# A minibinder for a DUF3617 family protein

The target is a DUF3617 family protein from Burkholderiales, possibly a single domain of it.

Target sequence: MKITPLAALAMGIVLSSGASSQDSTRTKLAERHPLVGTWRIDIPELKCFEEYEIRPDGTKSSVSGAERNESEFAISPAPGGTGVYKWTDKITKTNGKPDCSGATATRGHVAVSYVRLHSSGKKFFLCRSEDMKSCFAEVQKVK

Starting minibinder, 74 residues: QSMEELIKEIEELIDEMKGHNEQARKRAQKSLQKLKEAAANPNSPSAGGMSPAEVRRQLRALRTLVLRFLARHQ

In silico complex, binder last:
Amino acid sequence: MKITPLAALAMGIVLSSGASSQDSTRTKLAERHPLVGTWRIDIPELKCFEEYEIRPDGTKSSVSGAERNESEFAISPAPGGTGVYKWTDKITKTNGKPDCSGATATRGHVAVSYVRLHSSGKKFFLCRSEDMKSCFAEVQKVK
Amino acid sequence: QSMEELIKEIEELIDEMKGHNEQARKRAQKSLQKLKEAAANPNSPSAGGMSPAEVRRQLRALRTLVLRFLARHQ
């Protein structure tokens, strides 16, 4: 039986390397991965909310005010080994309408943020930096 | 964190918005200026009757909104 070692090596490399996520716009997740699901951020100061649907195939839908986006994401462990993950998000489609802050998205824009999943699996924190000092959202799982 | 330190942090974050969306930066700066005046004159009519605790809450909300903007649009 001829076995293609390159396919097995590519699978291992994709699972272990954040560098391949920069050349690829997607990280695939297990169906039961804690981040897979529907998530919500309330922004009462703006009378607004955001929702994300994170899928195993490495795609995400997002709602923010009138904004409706699709994106592809890559996730990798942050270098500090602290249980923080680097999330890279590339917008693949936008309806061009304003988000909760009144700004619009650009197709192809790549945003980087940092994620810490709460041990409950029912929320995660979004921050600008891996040290978790510049956090801007507590994201709750929708039931 | 003191009120003064929080204001300084927000000023620096608003500065980071330069070159990305000048309208958003100017709106954030205007909001910050109102809250700075409220912080200097607590319970005054120009503060909209806000207590120091309410001013601090609004400053934290502004900081969160600017951080969110930078994470999404920078």

All structures and binding effects here are computer predictions, not measurements.

The binder rests mainly on its third helix. Its Thr64, Leu67, Arg68 and Ala71 lie against target Phe136, while its Ala61 and Leu65 meet target Glu45 and Leu46. Binder Arg68 and Arg72 form salt bridges in an acidic patch made of target Glu50, Glu67 and Asp99. Target Arg128 touches binder Glu16, Leu67, Leu70 and Gln74.

Each round changes the running best, initially this design, and is compared with it.

## Round 1

With E16Q, L65V, R68I and F69Y, predicted binding is weaker. Binder Gln16 keeps only a hydrogen bond to target Arg128, and Ile68 packs against target Glu50 but cannot form a salt bridge. Although the binder's Val65 and Tyr69 find extra packing, the pose shifts and its Arg63 and Thr64 lose their contacts. The lost charge pairs may contribute, but no change is isolated.

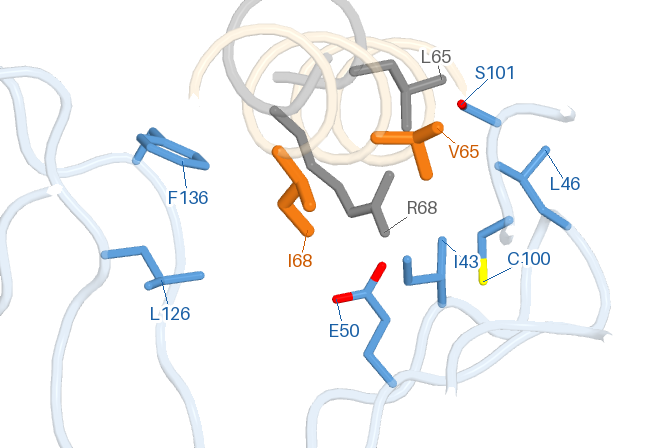
R68I and L65V near target Ile43, Leu46, Glu50 and Phe136, with old side chains gray, new ones orange and target residues blue. Each close-up shows one of several predicted models, with close polar atoms joined by dashes; some don't hold up in repeat predictions, and the text doesn't count them.

## Round 2

A61V is expected to enhance affinity and becomes the running best. Like alanine, the helix 3 valine packs against target Glu45, and its extra carbons probably cover that side chain better. Binder Arg27 also gains a hydrogen bond to the backbone of target Ser101.

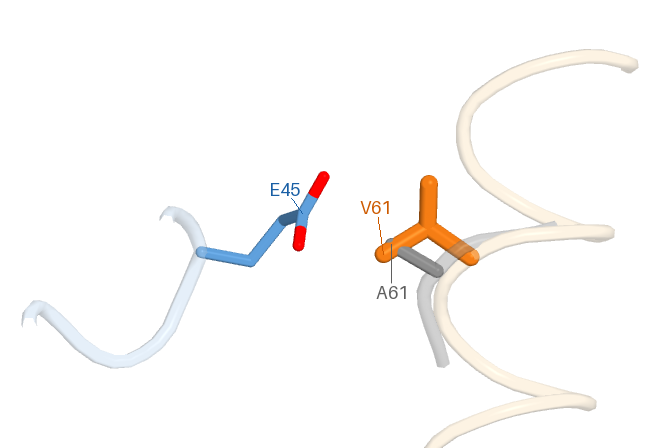
A61V beside target Glu45.

## Round 3

Q58K leaves predicted affinity about the same and is not kept. Neither side chain at this helix 3 position engages the target consistently, so the added charge apparently has no partner.

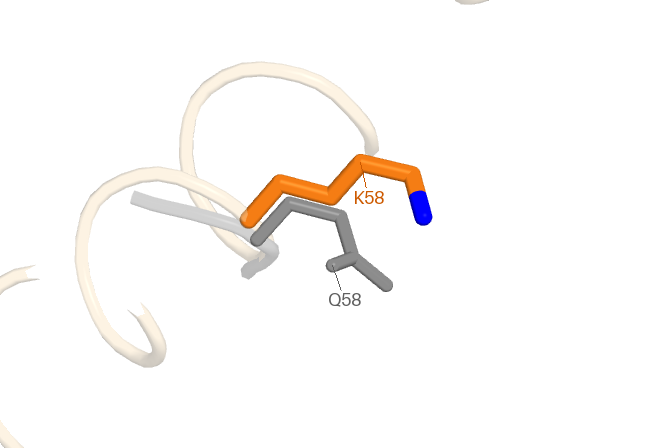
Q58K, with no target residue close enough to draw.

## Round 4

Q23R and A24V make predicted binding stronger, and both carry forward. These helix 2 positions had no lasting contact, whereas binder Arg23 now brushes target Gly102 and Val24 brushes target Ser101. Larger side chains may help reach this loop, though such light contacts explain little.

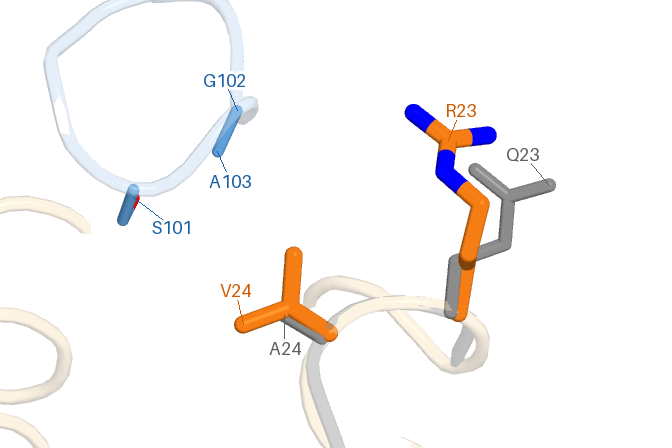
A24V and Q23R by target Ser101, Gly102 and Ala103.

## Round 5

After R68M and R72T, predicted affinity is far lower, and the binder cannot be placed reliably. In the running best, binder Arg68 packs against target Ile43 and Phe136. Binder Arg72 pairs with target Glu50, Glu67 and Asp99 and makes a backbone hydrogen bond to target His109. Short, neutral threonine could not replace those salt bridges, though methionine may share the blame.

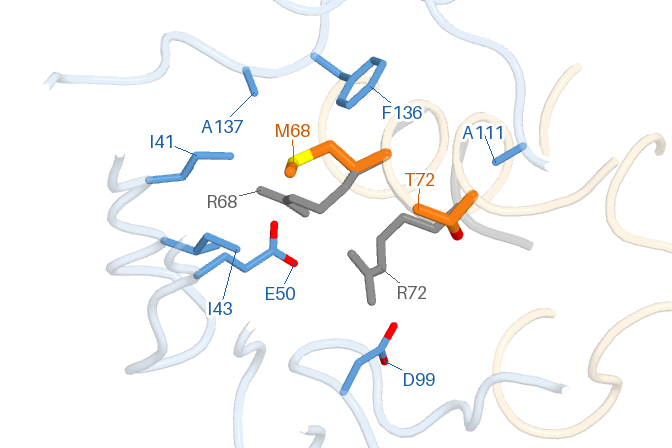
R72T and R68M laid onto the earlier pose, near target Ile43, Glu50, Asp99 and Phe136.

## Round 6

L70G is expected to reduce affinity sharply. Glycine gives up the leucine's packing against target Arg128, and binder Ala71 leaves target Phe136. New packing by binder Phe69 does not compensate. Besides removing a hydrophobic surface, the flexible glycine may loosen the end of helix 3.

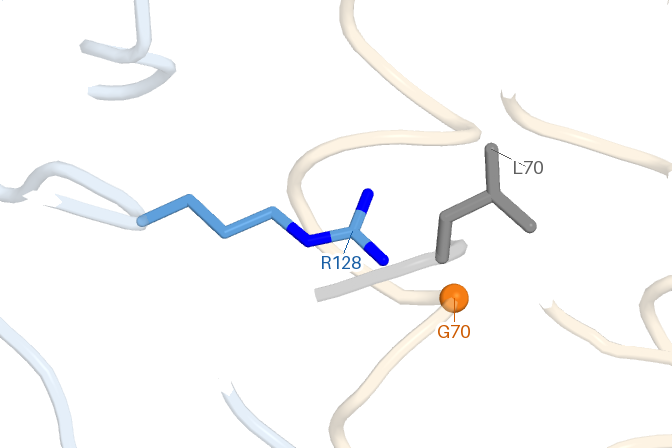
L70G beside target Arg128.

## Round 7

Combining R27N, V55T, V61A and Q74A gives weaker predicted binding. Binder position 27 loses its light touch on target Ser101, position 74 loses its hydrogen bond to target Arg128, and position 55 stays out of contact. Despite gains elsewhere, binder Thr64 leaves target Phe136. Undoing the valine from round 2 plausibly accounts for part of the decline.

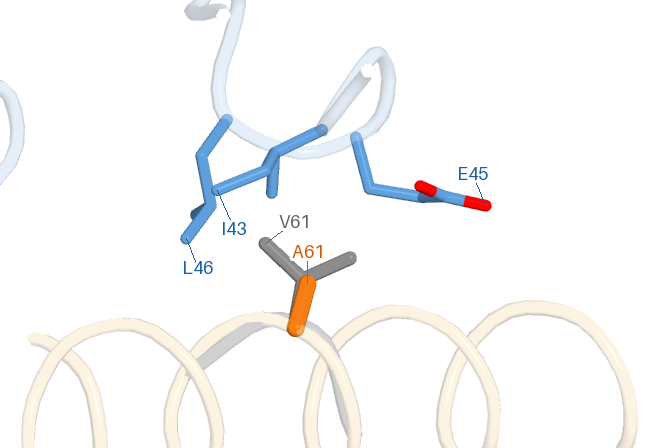
V61A near target Ile43, Glu45 and Leu46, with the old binder laid onto the new pose.

## Round 8

E16S, R68Q, L70P and H73F together make predicted binding much weaker, with no dependable pose. Serine cannot keep binder Glu16's salt bridge to target Arg128, and phenylalanine cannot keep His73's hydrogen bond to target Asp99. Proline is also likely to disrupt helix 3. The individual costs are unknown.

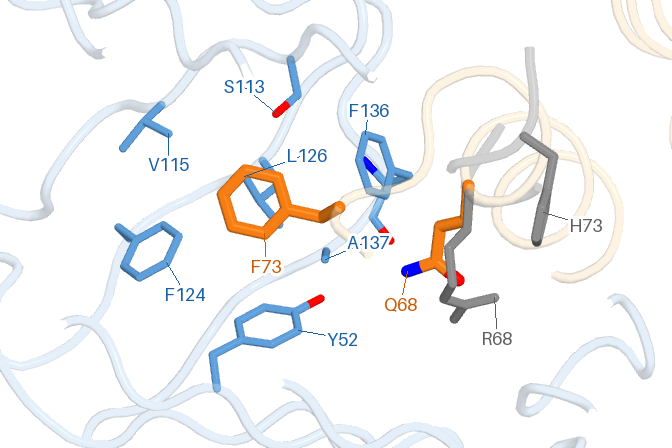
H73F and R68Q laid onto the earlier pose, near target Tyr52, Phe124, Leu126 and Phe136.

## Round 9

For L65V, L67E, F69M and R72Y, predicted affinity falls steeply and the binder's placement is uncertain. Binder Leu67 had nestled against target Arg128, Ser134 and Phe136, where a carboxylate would probably be costly to bury. Tyrosine also removes the positive charge facing the acidic patch.

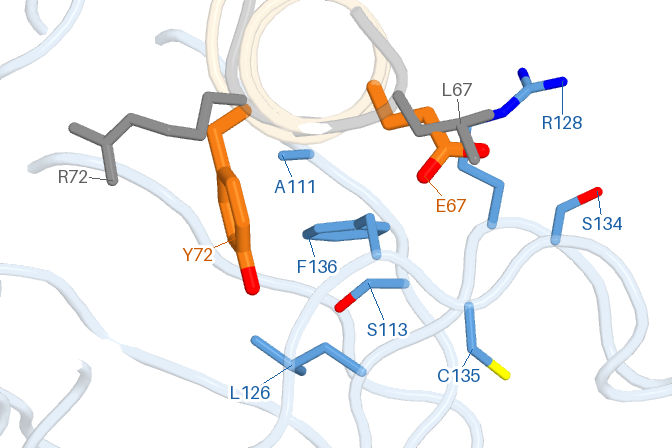
R72Y and L67E, with target residues including Arg128, Ser134 and Phe136.

## Round 10

Predicted binding is essentially unchanged by T64V, so threonine stays. Both similarly shaped side chains pack against target Phe136, suggesting that shape matters more here than the hydroxyl.

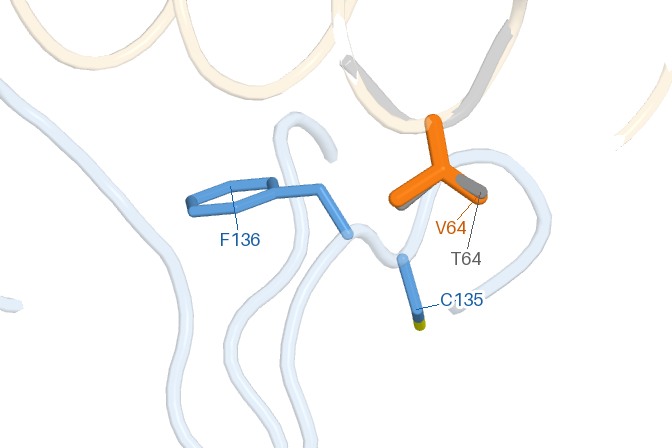
T64V beside target Cys135 and Phe136.

## Round 11

K30R, V61A, R63L and H73Q are expected to reduce affinity greatly. Binder Leu63 cannot make the arginine's hydrogen bond to the backbone of target Lys133. Binder Gln73 gives up the histidine's contacts with target Asp99 and Ala103 and only grazes His109. Position 30 remains out of contact, while binder Arg72 loses target Glu50. These losses may add to the cost of returning to Ala61.

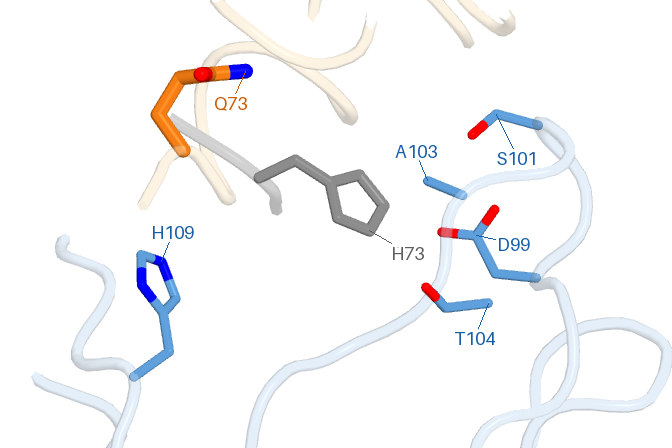
H73Q near target Asp99, Ala103 and His109.

## Round 12

With M50I, R63L, L67R and A71S, predicted binding is far weaker and no trustworthy pose emerges. Binder Leu67 and Ala71 had presented nonpolar surfaces to target Phe136. Both become polar, and the new arginine may repel target Arg128. The side-chain bond from binder Arg63 is again removed, while loop residue Met50 had no stable contact to lose.

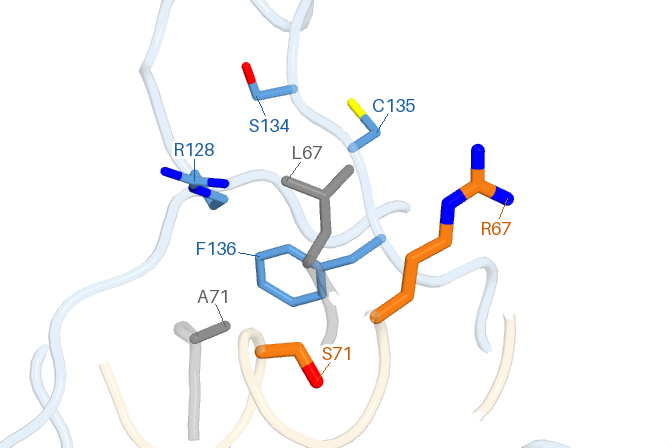
L67R and A71S near target Arg128, Ser134 and Phe136.

## Round 13

R72H alone makes predicted affinity much lower and leaves the pose unresolved. Histidine is shorter than arginine and mostly neutral, so it probably cannot satisfy target Glu50, Glu67 and Asp99. This single change supports the idea that losing Arg72 contributed in rounds 5 and 9.

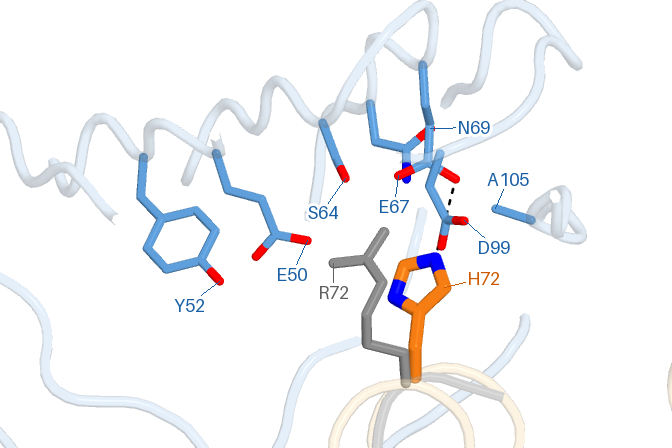
R72H among target residues including Glu50, Glu67 and Asp99.

## Round 14

R27D with R72N yields far weaker predicted binding. Binder Asn72 retains the backbone hydrogen bond to target His109 but none of the salt bridges. The pose shifts, binder Asp27 grazes target Pro5 and Ala8 instead of Ser101, and binder Leu67 leaves target Phe136. The backbone bond seems insufficient to hold the helix in place.

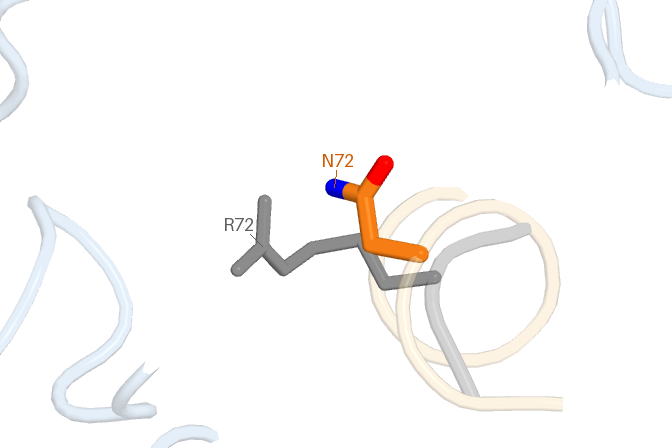
R72N with the old binder laid onto the new pose and no target residue close enough to draw.

## Round 15

The set T64E, L67I, L70Y and R72Y is expected to reduce affinity severely, and its pose is unreliable. It alters binder side chains that packed against target Phe136 and Arg128, and again takes the positive charge from the acidic patch. That last loss could be enough, so little can be inferred about the other changes.

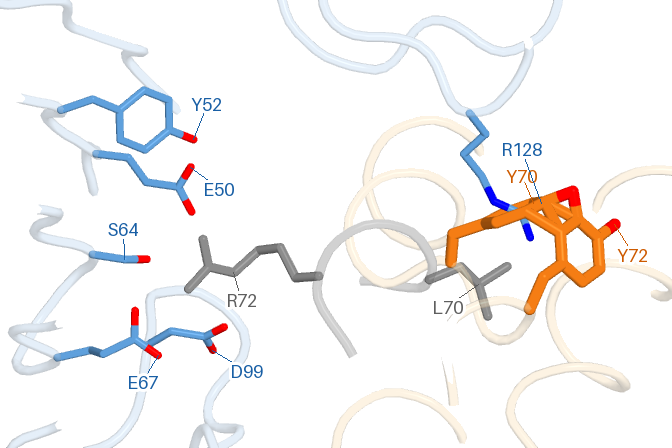
R72Y and L70Y laid onto the earlier pose, near target Glu50, Glu67, Asp99 and Arg128.

## Round 16

Under E16I and L70E, predicted affinity is much lower. Binder Glu70 packs against target Arg128 and gains a salt bridge to it. However, Ile16 in helix 1 loses the original bridge, and binder Gln74 loses its hydrogen bond there. Arg128 seems better served by the earlier arrangement, with leucine alongside it and the acid supplied from helix 1.

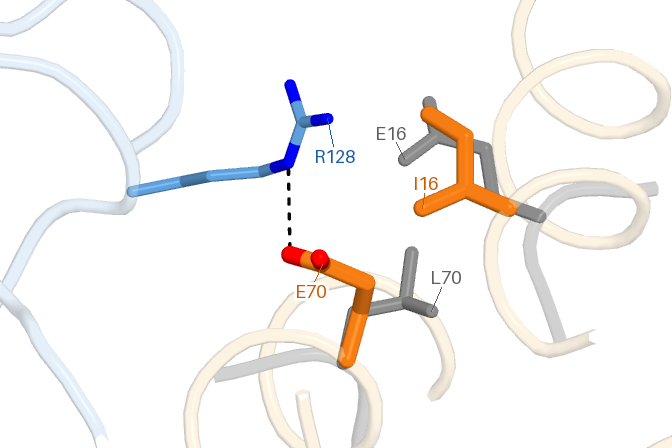
L70E and E16I around target Arg128.

## Round 17

H20I, R68W, R72K and Q74A give stronger predicted binding, and all enter the running best. Binder Trp68 keeps the packing against target Ile43 and Phe136, extends it to Glu50, Cys100 and Ser101, and hydrogen-bonds to Glu50. Binder Lys72, still long and positive, preserves the arginine's salt bridges.

Binder Ala74 trades a hydrogen bond to target Arg128 for a backbone bond to His109, and Ile20 remains out of contact. The broad indole ring is a plausible source of the gain, but it is not tested alone.

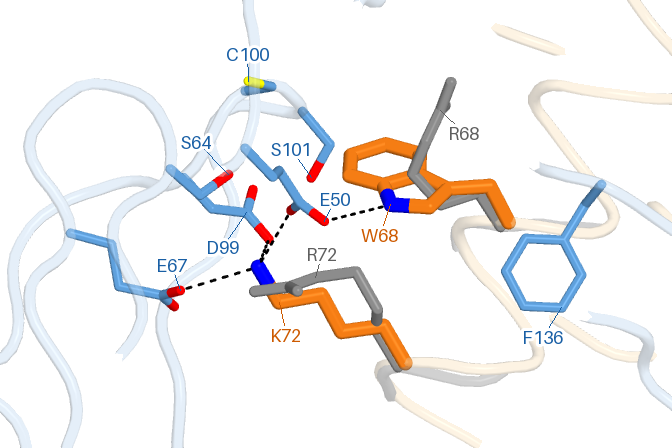
R68W and R72K near target Glu50, Glu67, Asp99, Cys100, Ser101 and Phe136.

## Round 18

D15E has no appreciable effect on predicted affinity and is dropped. This helix 1 position keeps its charge and stays clear of the target. A new hydrogen bond from binder Lys72 to target Ser64 brings no evident benefit.

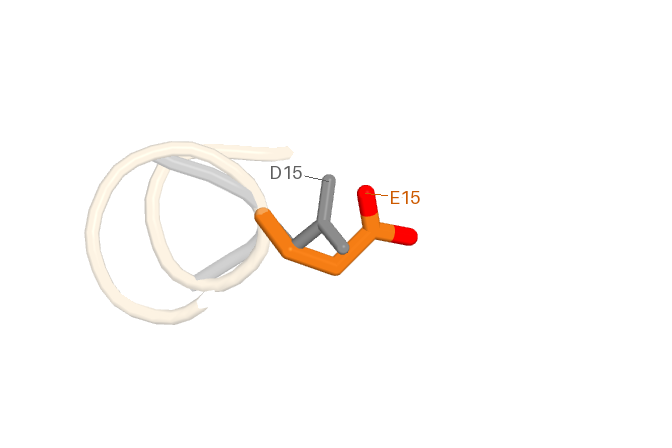
D15E, with no target residue within drawing range.

## Round 19

With R23N, predicted binding is about as strong as before, and arginine stays. In the running best, binder Arg23 hydrogen-bonds to the backbone of target Gly102. Asparagine loses this bond while binder Lys72 gains one to target Ser64, so the helix 2 contact appears dispensable or offset.

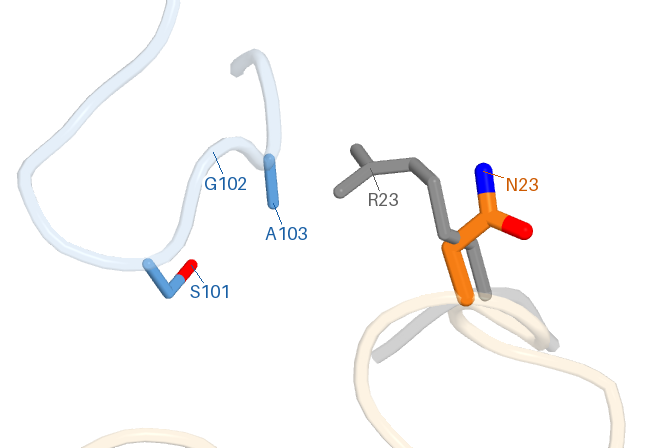
R23N near target Ser101, Gly102 and Ala103.

## The best design

The round 17 design is the best overall, carrying H20I, Q23R, A24V, A61V, R68W, R72K and Q74A. Its predicted binding is far stronger than the starting design's, and its interface is modelled with confidence.

Final sequence: QSMEELIKEIEELIDEMKGINERVRKRAQKSLQKLKEAAANPNSPSAGGMSPAEVRRQLRVLRTLVLWFLAKHA

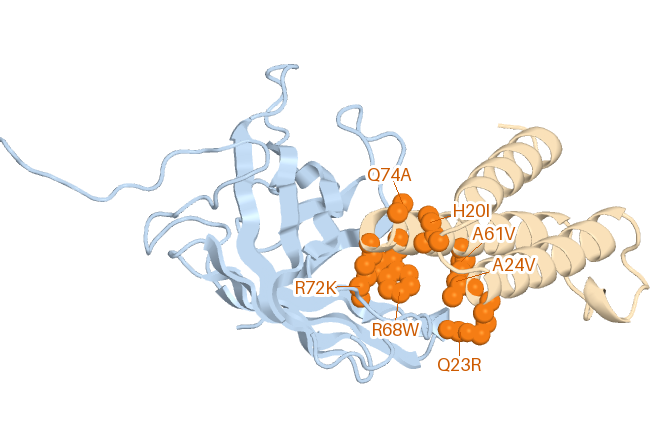
The final complex, with the target pale blue, the binder pale orange and side chains that differ from the start as orange spheres.

## What this target wants

The predictions favor a binder anchored by helix 3, with a long, positive side chain at position 72 facing target Glu50, Glu67 and Asp99. Arginine and lysine both serve, while every other residue tried there accompanies a large drop in predicted affinity.

Around target Phe136, they favor threonine or valine at binder position 64, leucine at 67 and alanine at 71. Tryptophan at 68, reaching from target Ile43 to Ser101, is also favored, though its evidence comes from a combined change. Valine at binder position 61 suits target Glu45 better than alanine does.

Target Arg128 appears to prefer binder Leu70 for packing and Glu16 for charge. The hydrogen bonds from binder Arg63 and His73 look worth keeping, although neither is tested alone. The changes tried at binder positions 15 and 58, and R23N, matter little. The predictions argue against neutralizing position 72, placing glycine or proline at 70, or putting charged residues in place of the helix's packing leucines.